# A minibinder against an Eimeriidae protein disulfide-isomerase

Target: MKIPAPPAPVAVSQPAPTTNDGPVKVVVGDTFKSQVLDSGKDVLLLVYAPWCGHCKKLEPTYEEFAKLVAESKSANEALVVAKMDGSANRLPDEKYKVTGFPTVWFFKKGSDTPIEFMGERTANGLASFVQQHSSVSGRLFSP

Starting binder, 87 residues: GEEEELDEEMLERFEELWERLMKSGAGARALIYDGHVSMEALILAQFFKNYGLSDDEIGEILELLSKAKSAKEAREILREFLRRRRQ

In silico complex, binder last:
Amino acid sequence: MKIPAPPAPVAVSQPAPTTNDGPVKVVVGDTFKSQVLDSGKDVLLLVYAPWCGHCKKLEPTYEEFAKLVAESKSANEALVVAKMDGSANRLPDEKYKVTGFPTVWFFKKGSDTPIEFMGERTANGLASFVQQHSSVSGRLFSP
Amino acid sequence: GEEEELDEEMLERFEELWERLMKSGAGARALIYDGHVSMEALILAQFFKNYGLSDDEIGEILELLSKAKSAKEAREILREFLRRRRQ
């Protein structure tokens, strides 16, 4: 056995990133309220853990979906695609307890109660889910 | 030697933790379930992190442990993992 270093303090939040310009926005505990609940848009939030194999499998699909959103004017104006390390950030309310990773939540604009994605883990599955629950009428993604 | 003795201490603490987590009757299959890693896996991940395993190593050992059929088998899986890790 290696002699372990003293445990680091359990963090309520990771530090917010200095840049957050990619198609998938990074959310941390301290920014969850502003970036998700008060974002002014619908938010799709992937809650992951860095050691989670199924999360790593989902990652390229989630990135593909985020790029589709960024490339569609309608979708980009209506939806933020985001991720948060659920093993390193705490959320303020018991209703945000995850039961496992990955968990993909949809937060409709103005709602603090997520809808969990349970569909096919493909870009089309995510797009269909977002379209179904969208706060805006009309098609988000061009044919 | 000293490395094996320290590993035995970790293995004993691991077995105790494993038994507590698995008392629900769901067993090791509850660690990775239906395309998800469970909250039991999060607890084990923190245990391994406290002993200095990297995120990649944690992901690997959790996959191996998800196949364990008993605490004894889980302990032996971890023992072999630690032995390979030293190489």

The site surrounds the target's W51 and C52, part of the thioredoxin-type active-site motif, and extends to S87, the V98–P102 loop, R121 and the proline-rich N-terminus. The binder meets it mainly with helices 2 and 3 and the loop preceding helix 2. All structures and effects on binding here are computed, not measured. Each mutant is compared with the reference, the best design up to that point.

## The surface around the target's W51

The first mutant combines L6→F, N50→L and D55→M. The binder's L6 touches target M1, its N50 grazes target P4, and its D55 lies against target P50 and W51. Predicted affinity comes out far behind the starting design. The model cannot place this mutant confidently, so the loss cannot be traced to any one change.

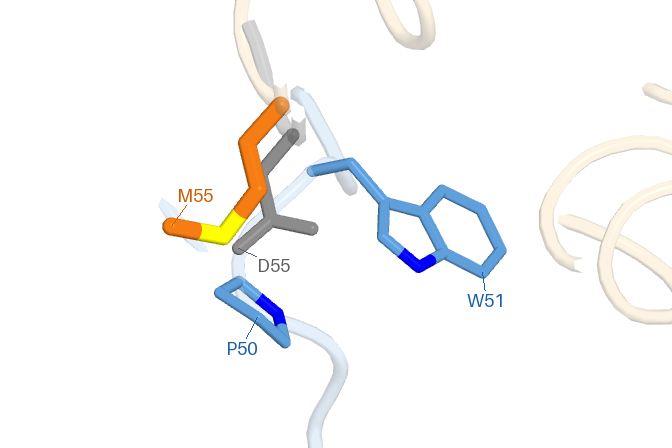
D55→M beside target P50 and W51, with the old side chain gray, the new one orange and target residues blue. Here and below, any dashes link polar atoms that lie close in one sampled model; the description keeps to bonds found in a majority of the models.

Next come M10→R, at a position without steady target contact, and A41→D, where alanine rests on target W51. In predicted binding, the advantage goes to the reference. The pose is again uncertain, though pressing a carboxylate against the indole is a plausible cost.

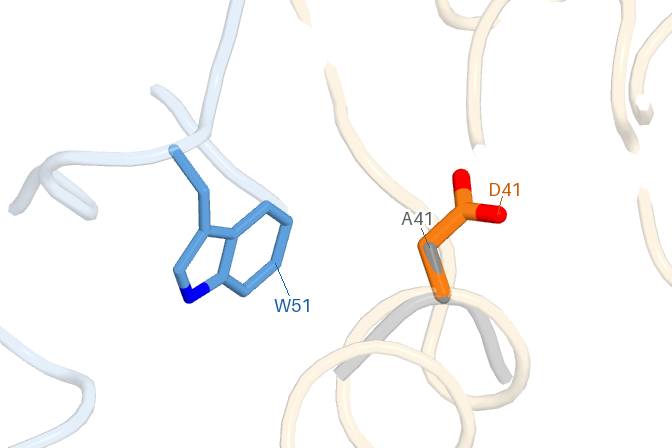
A41→D near target W51, with the mutant laid onto the earlier design's pose.

L42→N replaces a helix 2 leucine that touches target W51, S87 and F101. It yields a tighter predicted binder and becomes the reference. Asparagine keeps W51 and F101 but lets go of S87, while binder M39 now reaches F101. A more compact side chain may let the helix settle better against the two rings.

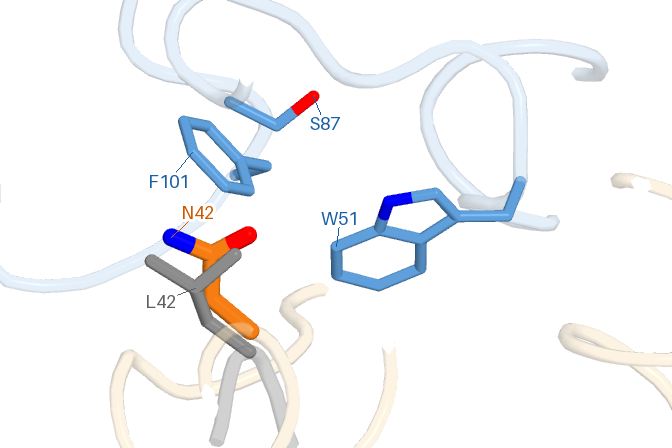
L42→N among target W51, S87 and F101.

## The rim, helix 1 and helix 3

Q46→R and K49→T alter residues that both brush target S87, with K49 also skimming target P50 and W51; the accompanying R85→E is off the interface. Bearing all three, the binder is expected to bind less strongly. R46 hydrogen-bonds to the target's A8 backbone and leans on V10, binder N50 gains target P7, and T49 and E85 have no steady partner. Extra contacts with a probably flexible tail may be worth little.

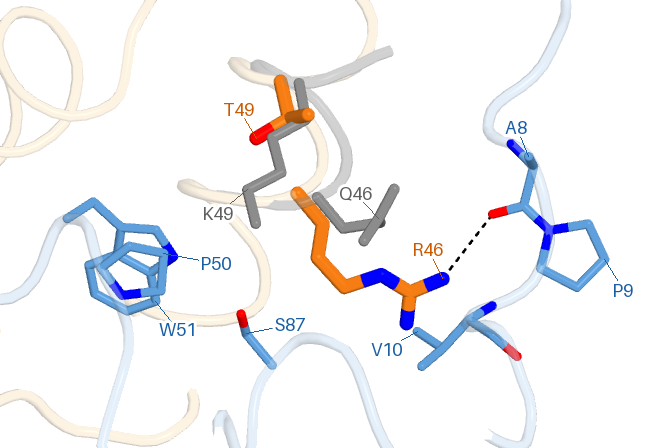
Q46→R and K49→T with target A8, P9, V10, P50, W51 and S87.

E3→R reverses a charge in helix 1 that has no lasting target contact. The modelled hold is neither tighter nor looser, and the reference stays. Arginine finds no partner either.

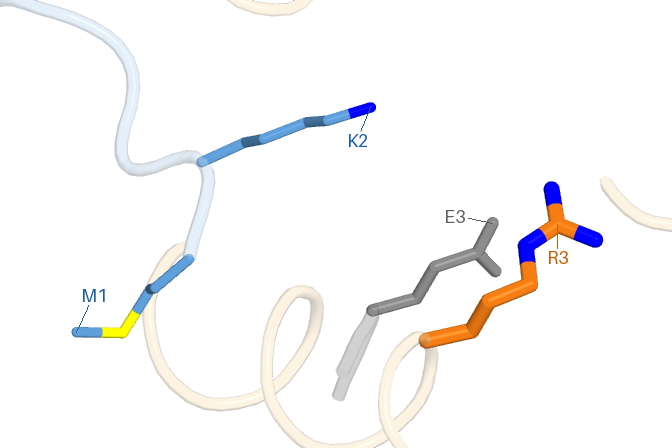
E3→R with target M1 and K2.

D55→E lengthens the helix 3 acid lying against target P50 and W51. Predicted binding is reduced. Glutamate keeps both neighbours, but binder V37 loses target F101. Since the charge is the same, I suspect the extra methylene nudges the binder out of register.

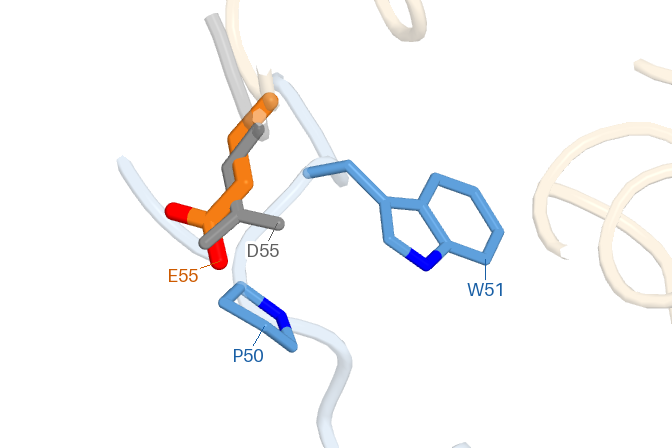
D55→E against target P50 and W51.

E3→S puts a small, neutral residue in place of the non-contacting glutamate. Computed affinity comes out about even, and the reference is kept. Serine makes no steady contact, so this position seems indifferent to charge and size.

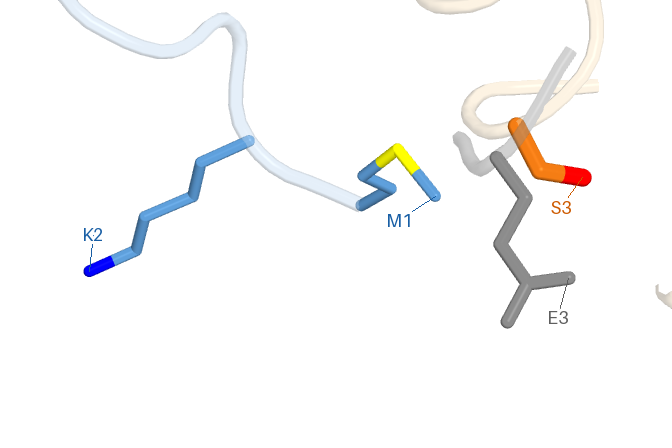
E3→S with target M1 and K2.

E2→P, E5→L and L6→E all fall in helix 1, where none of the three residues holds the target in the current reference. The predicted advantage goes to the mutant, and all three changes carry forward. The new residues make no steady contacts either, leaving the gain unexplained.

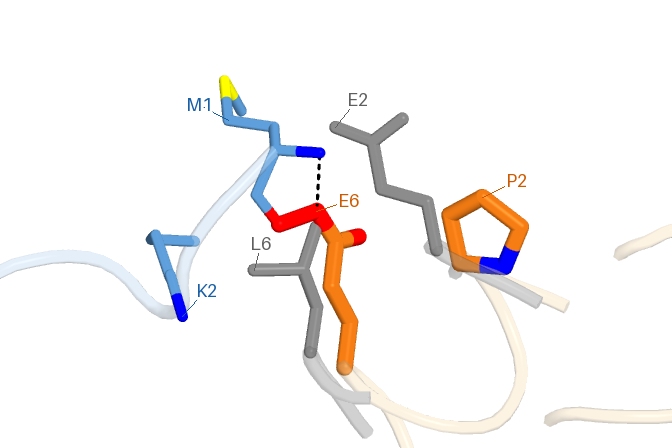
L6→E and E2→P with target M1 and K2.

## The face toward the target's W51 and F101

M10→R, still without a target partner, is now paired with N42→F, at the asparagine touching target W51 and F101. Together they yield a far looser predicted binder. Phenylalanine touches both rings and regains S87, but binder H36 loses F101, and R10 contacts nothing steadily. Bulk at 42 may wedge the surfaces apart, although M10→R could share the blame.

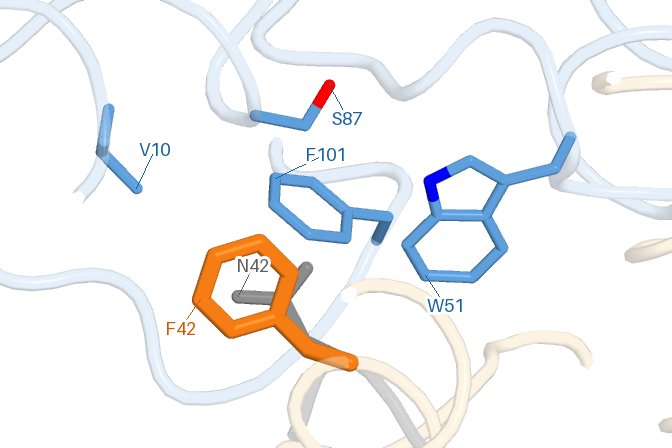
N42→F with target V10, W51, S87 and F101.

The next mutant carries E6→D, off the interface, A41→L, where alanine now only grazes target W51, and D55→V, beside target P50 and W51. It is predicted to bind less strongly. L41 packs against W51, V55 keeps the aspartate's neighbours, and D6 stays free. However, binder H36 and N42 both lose target F101, with N42 picking up S87. Added bulk around the tryptophan may tilt the binder away from F101.

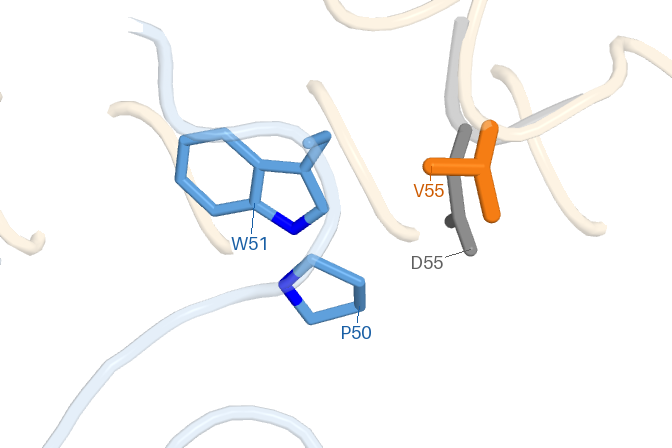
D55→V against target P50 and W51.

V37→H, N42→Y and L62→F enlarge three residues touching target W51. V37 and N42 also contact target F101, and V37 lies on C52 and forms a backbone hydrogen bond with F101. The predicted hold is far looser. No reliable pose emerges; three new rings may simply overcrowd the site.

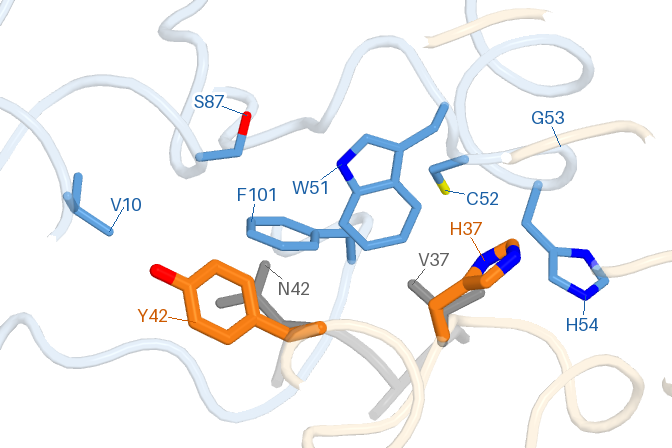
V37→H and N42→Y with target W51, C52, S87, F101 and nearby residues.

R13→F replaces an arginine skimming target I3, and A41→S the alanine skimming target W51. Binding is reduced in the prediction. Yet F13 packs against I3 and P4, S41 against W51, and binder E9 against target M1. The contacts do not explain the loss, though a hydroxyl may suit the indole poorly.

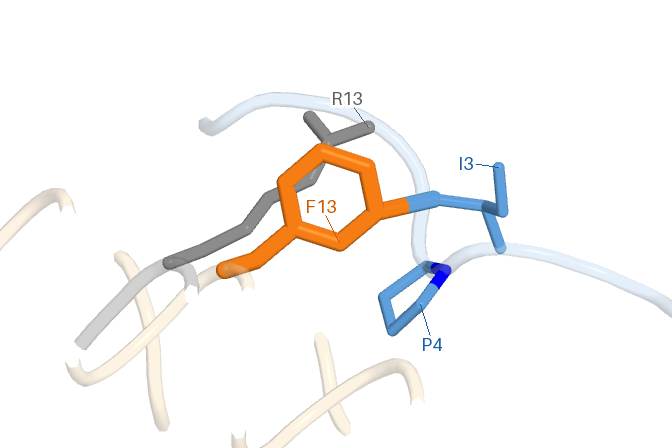
R13→F beside target I3 and P4.

E6→V, R13→W and V37→D change, respectively, a non-contacting glutamate, the arginine near target I3, and the valine against target W51, C52 and F101. Predicted affinity falls far behind the reference. V6 stays free, W13 meets target P4, and binder A41 closes on W51. D37 keeps W51, C52 and the backbone bond to F101, and adds hydrogen bonds to the target's G53 backbone and to H54, but loses the packing on F101. Those bonds may not repay the cost of stripping water from a charge, though the aspartate is not tested alone.

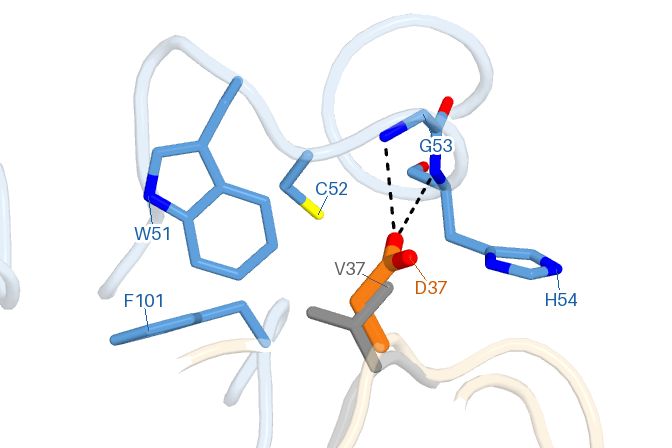
D37 from the V37→D change, with target W51, C52, G53, H54 and F101.

## The interface edges and the loop before helix 2

N50→P removes the binder asparagine's glancing contact with target P4, and L64→A trims a helix 3 residue with no target partner. The prediction favors the mutant, which becomes the reference. Neither new residue steadily touches the target, so any benefit may come through the binder's own shape.

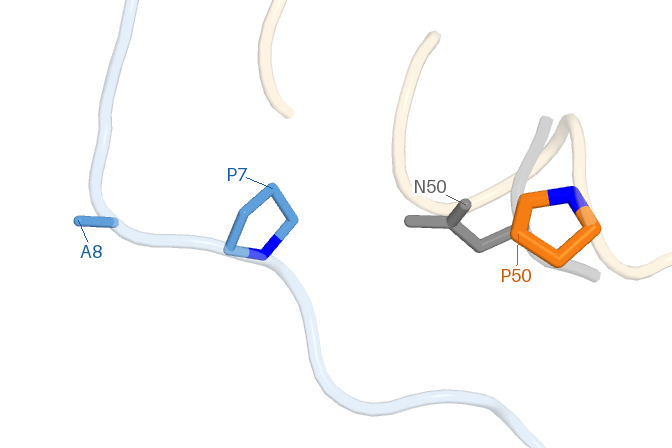
Binder N50→P with target P7 and A8.

V37→I, A41→R and G59→N all add bulk. V37 sits against target W51, C52 and F101, A41 rests on W51, and G59 just brushes it. The result is a much looser predicted binder with no dependable pose. Crowding around W51 is a likely cause, but the changes cannot be separated.

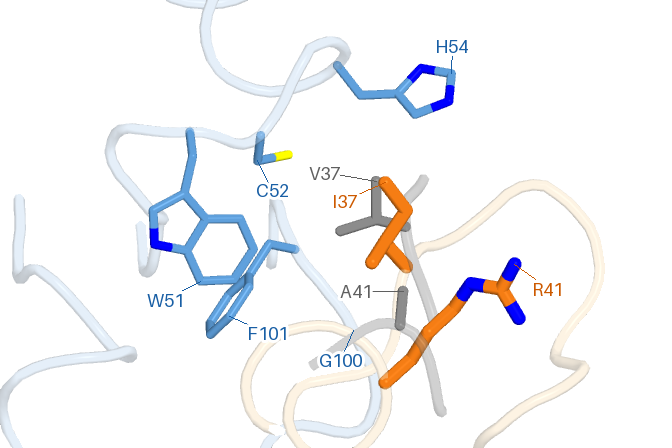
V37→I and A41→R with target W51, C52, H54, G100 and F101.

V37→A alone shortens that same loop residue, which touches target W51, C52 and F101. The binder is predicted to bind more strongly, and the change is kept. Alanine gives up packing on F101 but retains W51, C52 and the backbone hydrogen bond to F101. A methyl group probably fits this tight spot more easily, consistent with the poor showing of mutants carrying histidine, aspartate or isoleucine here.

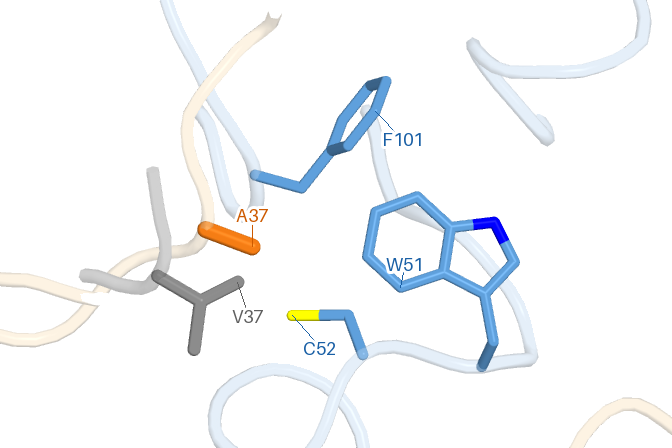
V37→A beside target W51, C52 and F101.

E9→I changes a helix 1 residue without steady target contact. The modelled hold is essentially unchanged, so the reference stands. Isoleucine also fails to engage the target.

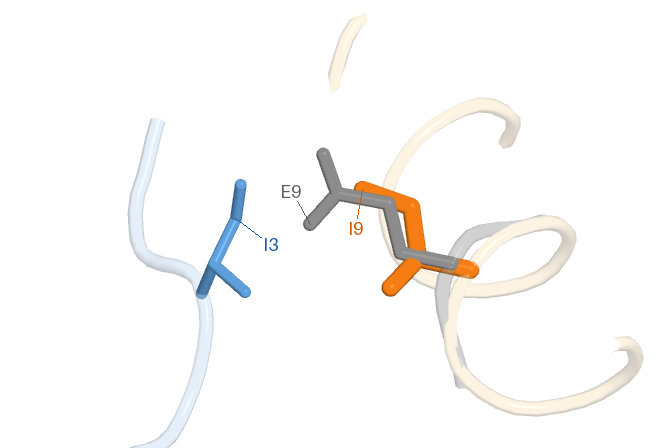
E9→I with target I3.

## The whole interface

The best design carries E2→P, E5→L, L6→E, V37→A, L42→N, N50→P and L64→A: GPEELEDEEMLERFEELWERLMKSGAGARALIYDGHASMEANILAQFFKPYGLSDDEIGEILEALSKAKSAKEAREILREFLRRRRQ

Its interface is confidently modelled, and its predicted binding is far better than that of the starting design.

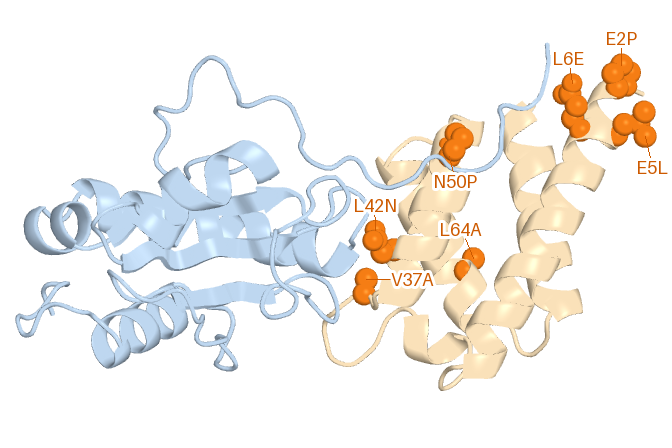
The final complex, with the target pale blue, the binder pale orange and side chains that differ from the start as orange spheres.

The predictions favor a close fit around the target's W51, supplied by binder A37, A41, N42, A45, D55, I58 and L62. Binder H36, M39 and N42 pack against target F101, with the methionine also covering V98 and T99. Backbone hydrogen bonds join binder G35, A37 and M39 to target R121, F101 and T99, respectively. At the edges, binder D56 forms a salt bridge with target K56, and binder Y51 rests on target P4.

Single changes support alanine over valine at binder position 37, asparagine over leucine at 42, and aspartate over glutamate at 55. Alanine also looks safest at 41, though its replacements all come with other changes. On similarly mixed evidence, the predictions argue against bulk or charge at 37 and 41 and against aromatic rings at 42. Mutants that add contacts with the target's N-terminal tail show no predicted gain. What this target seems to prefer is compact side chains that let the binder sit close to both W51 and F101.